# Mutating a minibinder against Bacillus anthracis FpuC

The starting design is a 65-residue helical minibinder against FpuC, the ATP-binding protein for petrobactin import in Bacillus anthracis.

Target sequence: MISVNKVFYAHSERFQMQNMNVHIKAGEVVSLIGPNGSGKSTLLRLMARLLKQSEGDIVLDGKSIHTMKSADVAKQLAMLPQMHDHQLDLTVKELIEFGRGPHKSWRGRLNKEDEEIVDWALSVTNLEGYEYRLLQSLSGGERQRAWIAMTLAQRTNVLLLDEPTTFLDIVHQLEVMELVKRLNEEFGMTIIMVLHDINQAAQYSDRLLVLKRGKLQYDGVPEEVLCHEMFQHIFGIEVDIFQGSEKPFFTPKRISKKGGAKCEQKNVLPLS

Starting binder: MSIEEINKMLIKEIRRLASKLIMEIRFYIRYYGDDNDPDNVEKNKQLRDMIEILEEIIEALRKLQ

Predicted complex (target, then binder):
């Protein structure tokens, strides 16, 4: 579906991404995790064609994304940016309708198919009945779902979500993550997310990519990536790791004082 | 009906039009601005400056309430 092939990127003298290789299959839910400044959002923006690599290639469904017109990329790939814009005086419906932009001429009128897609986006995100509410009148969680609905109105096979649960309380975070699960399971969407909550990433993803200092350090299923070595190497912490019903989770214990870690398998704490 | 009610409606409508313009400009930059053309870097900066002006207009109108 999307491939990052030998990609190099330098934004400033402080940050470099070197020889990035990532291959994502259709229908995968993949999360990018790692410390602040590790390159998670940079990689997501390179995949979205919001940044251009110095070397290498990014291929979307067999075509290099930089040989495609921007509007054609937008028909195959949609990105939810980080939320900072809650000052706009738009209704939920008006916002979602902007998602149809790639499928019409600039300032063109919406047709019946566009209206059906807008209605579908409202339904999938549980915003039926909210169509005419102003974004400012919504809770943070409702507003986030409205921005996701706009992104869904592009009707793409690839969805990129940059920190979609940041600044939400736990109930709204769960609502967003359950929506992600639905989009993948019901509609077969390929979903790539930047998440800071490692337990959330492990719970809702088929695969975790762990970045540090612009390099891919781990790539695998949550059961393999969540190990004591990863937490010590990447985050500098000691943890307890537990098997959940389907996916592992962890609890932090302390900041690590020792270099060179291996996975510890001896300490299982009861959940009480 | 009242002049005060009419003024509040006009302020609200101007803010909504400015919000729609901000979104249209953002979408133009994202989907129709060629990101490989150096000339578009400067044109996109002008469009972002227009967004900033529109945001200032929206904020100023909120203070009139």
């Amino acid at each position: 579906m999307i491939s990052v092939n030998k990609v190099f990127y330098a934004h400033s003298e402080r940050f470099q991404m070197q020889n990035m290789n990532v291959h994502i299959k259709a229908g995968e839910v993949v999360s990018l995790i790692g410390p602040n400044g590790s390159g998670k959002s940079t990689l997501l923006r390179l995949m979205a064609r919001l940044l251009k690599q110095s070397e290498g290639d990014i291929v979307l469904d067999g075509k290099s994304i930089h040989t495609m017109k921007s509007a054609d990329v937008a028909k195959q790939l949609a990105m939810l940016p980080q939320m900072h814009d809650h000052q706009l005086d738009l209704t939920v419906k008006e916002l979602i309708e902007f998602g149809r932009g790639p499928h019409k001429s600039w300032r063109g009128r919406l047709n019946k198919e566009d209206e059906e897609i807008v209605d579908w986006a409202l339904s999938v995100t549980n915003l039926e009945g909210y169509e005419y509410r102003l974004l400012q009148s919504l809770s943070g969680g409702e507003r986030q779902r409205a921005w996701i609905a706009m992104t869904l109105a592009q009707r793409t096979n690839v969805l990129l979500l940059d920190e979609p649960t940041t600044f939400l309380d736990i109930v709204h975070q769960l609502e967003v993550m359950e929506l992600v699960k639905r989009l993948n399971e019901e509609f077969g969407m390929t979903i790539i997310m930047v998440l800071h909550d490692i337990n959330q990433a492990a719970q809702y993803s088929d695969r975790l990519l762990v970045l540090k200092r612009g390099k891919l350090q781990y790539d695998g299923v949550p059961e393999e990536v969540l190990c004591h070595e990863m937490f010590q190497h990447i985050f500098g912490i000691e943890v307890d790791i537990f098997q959940g019903s389907e996916k592992p989770f962890f609890t932090p214990k302390r900041i690590s004082k020792k270099g060179g870690a291996k996975c510890e398998q001896k300490n299982v704490l009861p959940l009480s | 009906m009242s002049i005060e009610e009419i003024n509040k409606m006009l302020i609200k409508e101007i803010r909504r039009l400015a919000s729609k313009l901000i979104m249209e400009i953002r979408f133009y930059i994202r989907y129709y601005g060629d990101d490989n053309d150096p000339d578009n870097v400067e044109k996109n900066k002008q469009l972002r400056d227009m967004i900033e002006i529109l945001e200032e207009i929206i904020e100023a109108l909120r203070k009139l309430q």

Every structure here is predicted, and every effect on binding is computed from those models rather than measured.

Helix 1 makes most of the interface. Its Arg15 forms a salt bridge with target Asp89, while Arg16 and Lys20 pair with target Glu94. Binder Ser19, Ile22, Met23 and Phe27 cover a hydrophobic target surface made of Leu88, Leu90, Phe98, Trp147 and Met150. Binder Arg30 and Tyr31 hydrogen-bond to the target backbone, and a loop then leads to helix 2, whose Arg62 also reaches target Asp89.

## 1. Mutant D35V

The D35V mutant, set against the starting design, is predicted to be a stronger binder. Asp35, in the binder's loop, has no stable partner, whereas valine rests against target Lys52, and binder Asn36 now meets target His66. This loop packing seems to outweigh the loss of helix 1 salt bridges to target Arg107 and Asp85. The mutant becomes the running best.

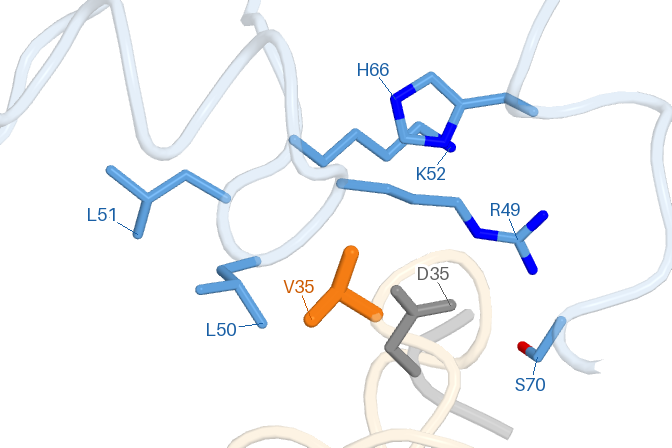
D35V near target Arg49, Lys52 and His66, with the old side chain gray, the new one orange and target residues blue. In every panel, a dashed line is a polar contact in that particular model; the discussion ignores those that don't recur across predictions.

## 2. Mutant R26Y

With R26Y in place, the binder is predicted to outbind the running best by a wide margin. Arg26 on helix 1 only grazes target Leu88 and Trp147. Tyrosine packs against target Pro81 and Met83 and hydrogen-bonds to the backbone of Met79. A ring probably suits this nonpolar patch better than a flexible, charged chain. R26Y is carried forward.

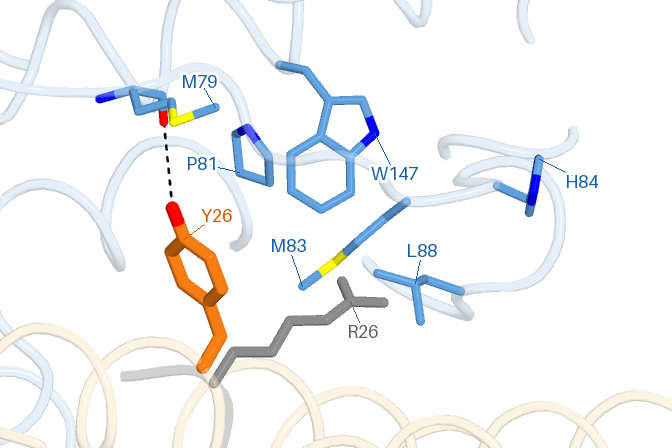
R26Y beside target Met79, Pro81, Met83, Leu88 and Trp147.

## 3. Mutant V35L

If you make V35L in this binder, predicted binding goes down. The loop valine touches target Arg49 and Lys52; leucine keeps Lys52 but trades Arg49 for Leu51, and binder Arg30 loses contact with target Ala74. Both side chains are hydrophobic, so shape is the likely difference. Val35 stays.

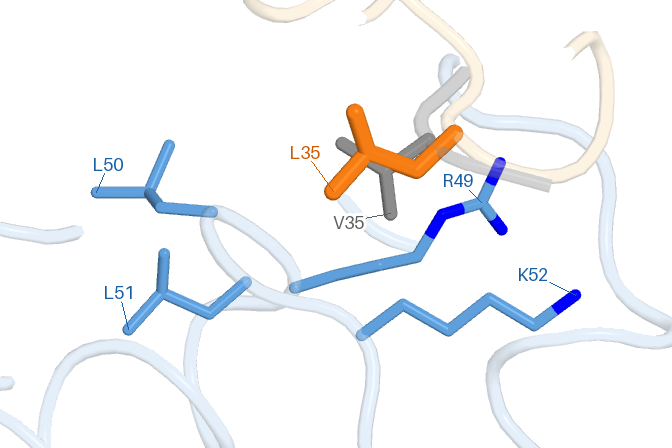
V35L with target Arg49, Leu50, Leu51 and Lys52.

## 4. Mutant K20F

K20F on the binder leaves modelled binding flat against the running best. Lys20 on helix 1 already lies against target Leu90 and Phe98. Phenylalanine keeps both and adds target Glu94 and Trp106, yet the wider contact brings no evident benefit. The mutation is not kept.

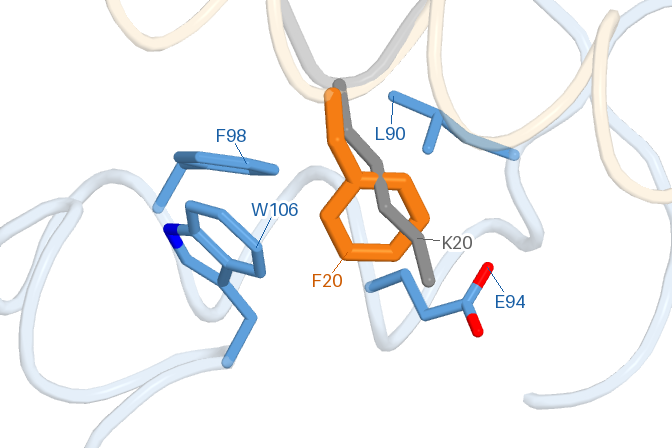
K20F among target Leu90, Glu94, Phe98 and Trp106.

## 5. Mutant D34H

Taken on its own, D34H appears to disfavor binding in the model. Binder Asp34 forms a salt bridge from the loop to target Arg49. Histidine still hydrogen-bonds to that arginine but lacks the complementary charge, a plausible cost. Binder Tyr26 also loses its bond to target Met79. Asp34 stays.

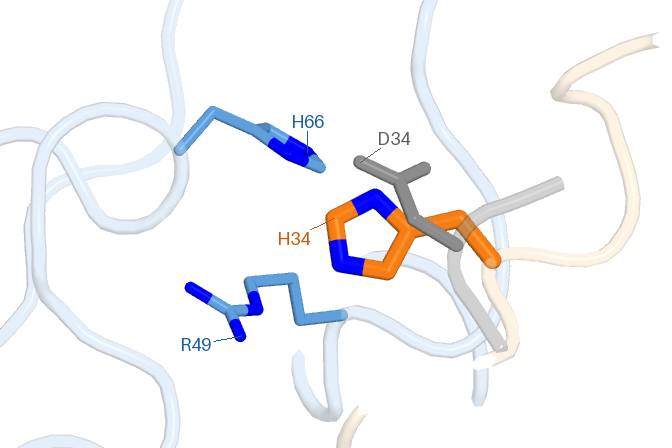
D34H near target Arg49 and His66, with the old binder laid onto the new pose.

## 6. Mutant R15V, K20R, D34E

The prediction for R15V, K20R and D34E together is a far looser binder than the running best. On helix 1, Val15 touches target Asp89 without the former salt bridge, and Arg20 only skims target Leu90, Glu94 and Phe98. In the loop, Glu34 keeps the bridge to target Arg49 and adds hydrogen bonds to Ser70. The lost charge pair is a reasonable suspect, though it is not isolated. None is kept.

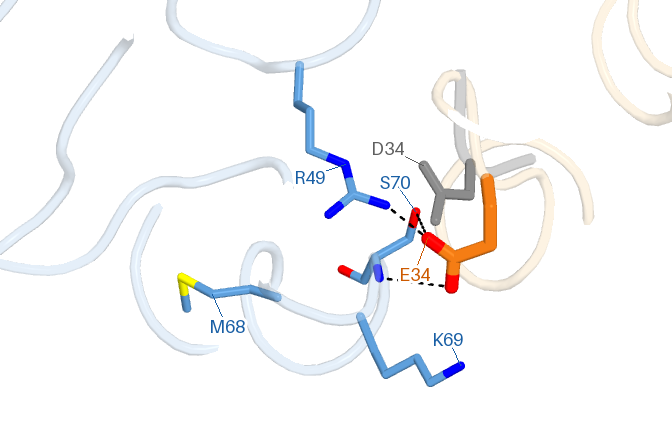
D34E with target Arg49, Met68, Lys69 and Ser70.

## 7. Mutant N36V

The N36V mutant is computed to be a weaker binder than the running best. Asn36 in the binder's loop hydrogen-bonds to target Lys52 and His66. Valine lies against target Arg49, Leu51 and Lys52, but its side chain cannot make those bonds, which suggests this position needs a polar group. Asn36 stays.

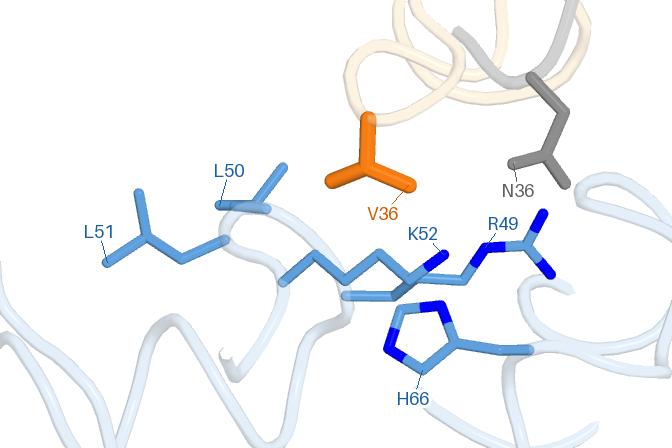
N36V near target Arg49, Leu51, Lys52 and His66, with the old binder laid onto the new pose.

## 8. Mutant K20I, F27M, R30L

With K20I, F27M and R30L in helix 1, the binder is expected to underperform the running best. Binder Phe27 spans target Phe98, Pro102, Met150 and Gln154, of which methionine retains only Phe98. Leucine gives up the bonds from binder Arg30 to the target backbone at Ala48 and Leu77, and Ile20 hardly reaches the target. Any of these losses could contribute, and all three mutations are dropped.

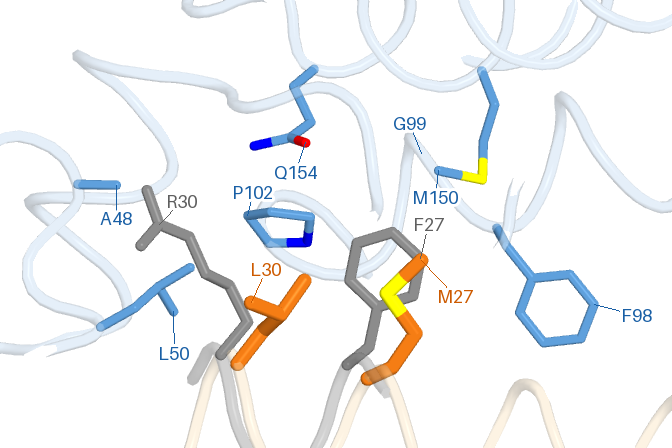
F27M and R30L with target Ala48, Leu50, Phe98, Pro102, Met150 and Gln154.

## 9. Mutant Y26W, R48L, E55L

If you make Y26W, R48L and E55L together, predicted binding goes up. Binder Trp26 keeps the packing against target Pro81 and Met83 without tyrosine's hydrogen bond, so that bond seems dispensable. On helix 2, Leu55 settles against target His86, where glutamate merely brushed Gln87. Binder position 48 has no lasting target contact before or after. The gain cannot be assigned to one mutation, and all three enter the running best.

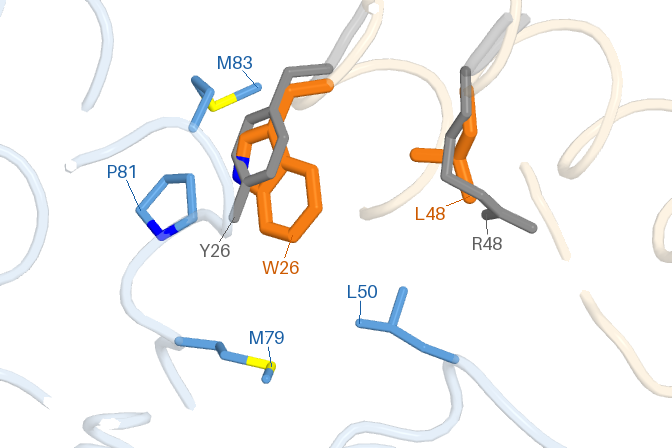
Y26W and R48L with target Leu50, Met79, Pro81 and Met83.

## 10. Mutant S19W, D34Y, R62Q

S19W, D34Y and R62Q on the binder send predicted binding far below the running best. The mutant cannot be placed reliably, so its contacts are unknown. Binder Ser19 normally nestles against target Leu88, Asp89 and Leu90, where tryptophan may not fit. The other two mutations remove the charges that pair with target Arg49 and Asp89. None is kept.

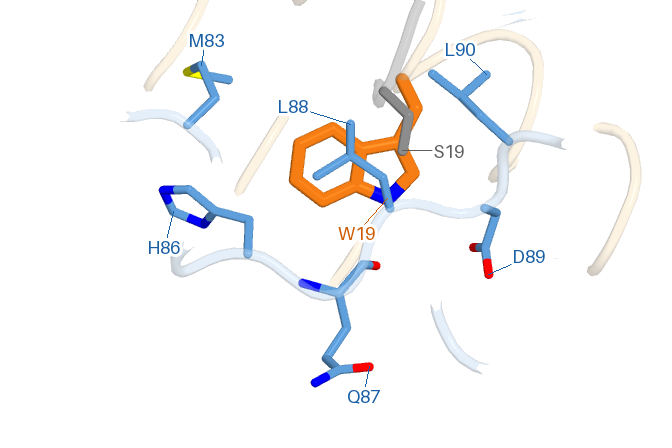
S19W near target Gln87, Leu88, Asp89 and Leu90.

## 11. Mutant S19Y, M23N, R30V

Taken together, S19Y, M23N and R30V appear to disfavor binding strongly in the model. Again the pose is too uncertain to read. In the running best, Met23 lies among target Leu88, Leu95, Phe98, Trp147 and Met150, an oily setting that probably suits asparagine poorly. Bulk at binder position 19 and loss of the Arg30 side chain may also matter. The set is dropped.

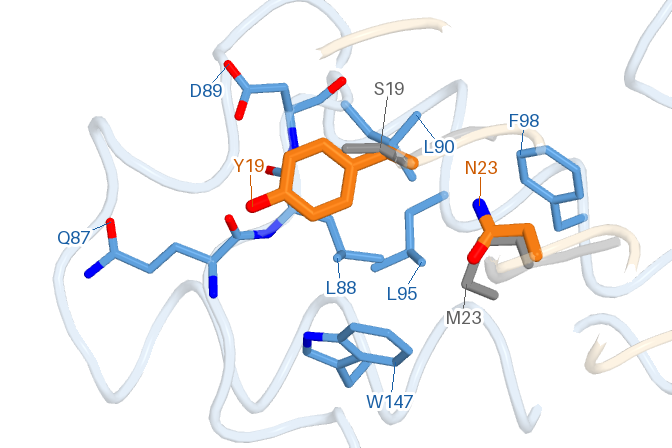
M23N and S19Y near target Leu88, Asp89, Phe98 and Trp147, with the mutant laid onto the earlier design's pose.

## 12. Mutant E13R, E24K, N36D

The prediction for E13R, E24K and N36D is a binder on par with the running best. In the loop, Asp36 forms salt bridges with target Arg49 and Lys52 and, like asparagine, hydrogen-bonds to His66. On helix 1, Lys24 loses most of glutamate's packing against target Phe98 and Trp106, while position 13 remains out of contact. Gains and losses may cancel. The running best stands.

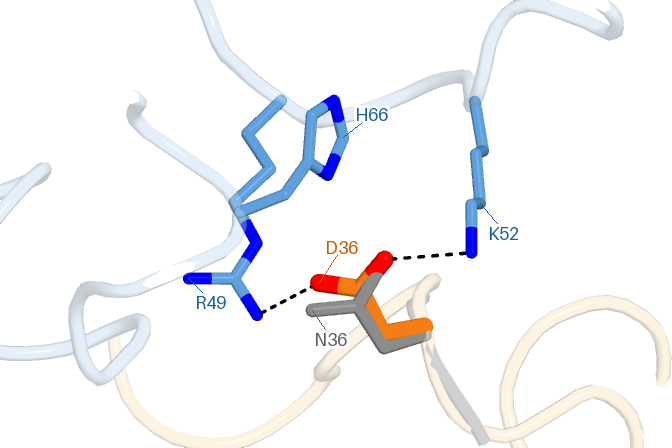
N36D with target Arg49, Lys52 and His66.

## 13. Mutant R30Y

The R30Y mutant, set against the running best, is predicted to bind more weakly. Arg30, late in helix 1, hydrogen-bonds to the target backbone at both Ala48 and Leu77. Tyrosine preserves the Leu77 bond and the contact with target Ala74 but misses Ala48. Arginine's several donors probably bridge this site better than a lone hydroxyl. Arg30 stays.

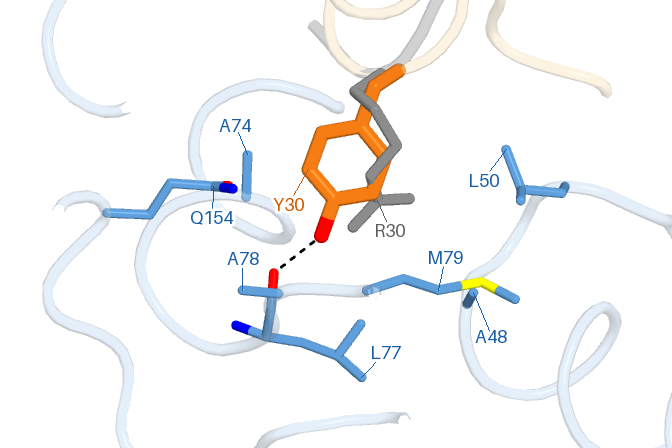
R30Y among target Ala48, Leu50, Ala74 and Leu77.

## 14. Mutant R16V, R30M, I51W

With R16V, R30M and I51W in place, the modelled binder falls far short of the running best. Binder Val16 cannot keep the salt bridge to target Glu94. Binder Met30 exchanges arginine's hydrogen bonds for packing against target Leu50 and Met79. On helix 2, Trp51 loses isoleucine's contact with target Met83. Each mutation removes something, so the cost may be shared. None is kept.

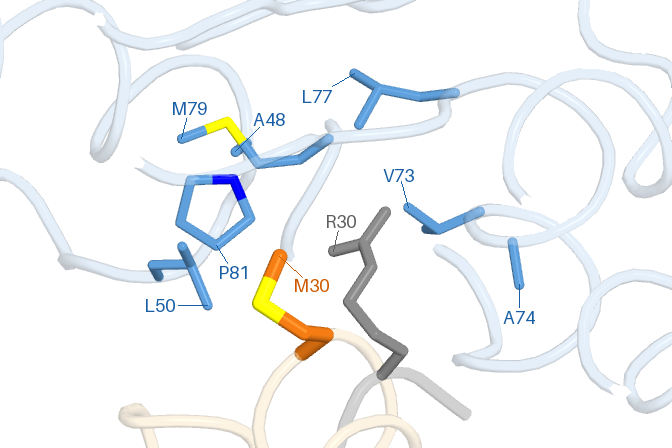
R30M with target Ala48, Leu50, Leu77 and Met79.

## 15. Mutant K20I

If you make K20I alone, computed binding stays put. Binder Lys20 now rests on target Leu90, Phe98 and Trp106, while isoleucine only brushes the first two. Those contacts seem to matter little, which points toward F27M or R30L as the cause of the decline in mutant 8, although the background differs. Lys20 stays.

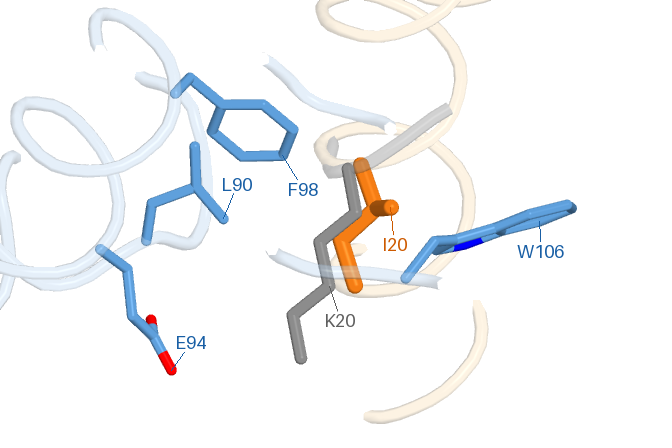
K20I beside target Leu90, Glu94, Phe98 and Trp106.

## 16. Mutant Y32H

Y32H on the binder leaves predicted binding level with the running best. Tyr32, at the end of helix 1, makes only glancing contact with target Ser70 and Pro102, and histidine just grazes Ser70. Neither ring seems to contribute much. The mutation is not kept.

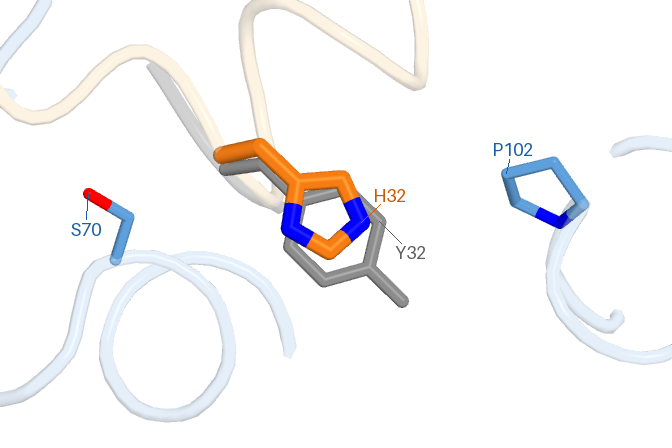
Y32H near target Ser70 and Pro102.

## 17. Mutant K20R

Taken on its own, K20R appears binding-neutral in the model. Arginine keeps lysine's contacts with target Phe98 and Trp106, leaves Leu90 and adds hydrogen bonds to Ser105, to no net effect. This makes K20R a less likely cause of the large drop in mutant 6. The running best is unchanged.

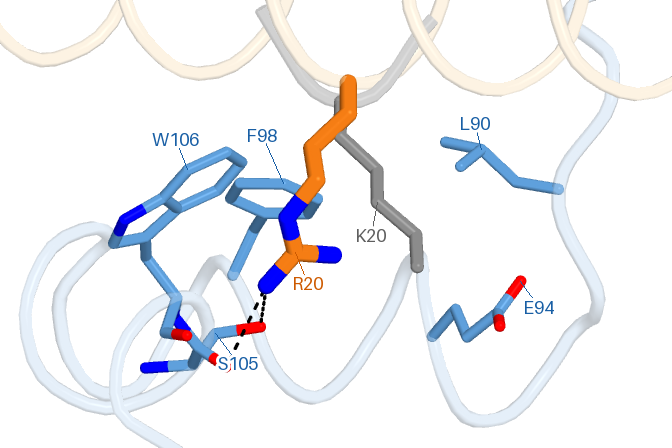
K20R with target Leu90, Phe98, Ser105 and Trp106.

## 18. Mutant I29V, G33M, I58V

The prediction for I29V, G33M and I58V is a much looser binder than the running best. Binder Ile29 and Ile58, one on each helix, touch the target only lightly, and the valines touch it less. In the loop, Met33 gains a backbone hydrogen bond to target Ser70. These contacts do not explain so large a drop; altered helix packing or the loss of glycine's flexibility might. None is kept.

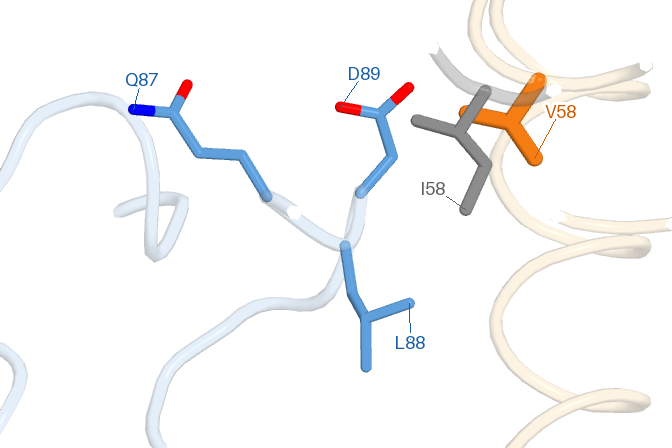
I58V near target Gln87, Leu88 and Asp89.

## The final design and what FpuC wants

The best design overall is mutant 9, which is predicted to bind far better than the start. Relative to the starting sequence, it carries R26W, D35V, R48L and E55L.

Final binder: MSIEEINKMLIKEIRRLASKLIMEIWFYIRYYGDVNDPDNVEKNKQLLDMIEILLEIIEALRKLQ

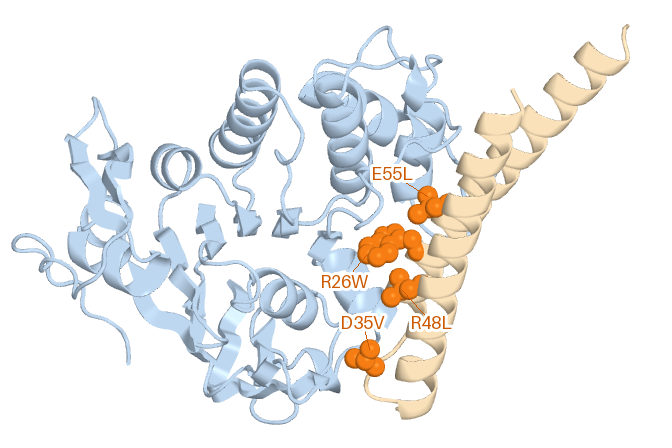
The final complex, with the target pale blue, the binder pale orange and the side chains that differ from the start as orange spheres.

The predictions favor a hydrophobic middle on helix 1. The clearest gain comes from an aromatic ring at binder position 26, against target Pro81 and Met83. Binder Met23 and Phe27 cover the patch around target Phe98 and Met150, with a small Ser19 nearby, although these three are changed only in combinations.

Polar anchors flank that middle. On one side, binder Arg15, Arg16 and Arg62 pair with target Asp89 and Glu94, and every combination removing one is predicted to bind much worse. On the other, the models favor arginine at binder position 30 for its bonds to the target backbone. Facing target Arg49, Lys52 and His66, they favor a loop with an acidic Asp34, a compact Val35 and a polar residue at 36. Binder position 20 tolerates varied side chains, and position 32 accepts histidine.

The predictions argue against replacing the anchoring arginines, lengthening Val35 or making position 36 nonpolar. More tentatively, they discourage bulk at binder position 19, a polar residue at 23, and trimming Ile29 and Ile58 while replacing Gly33.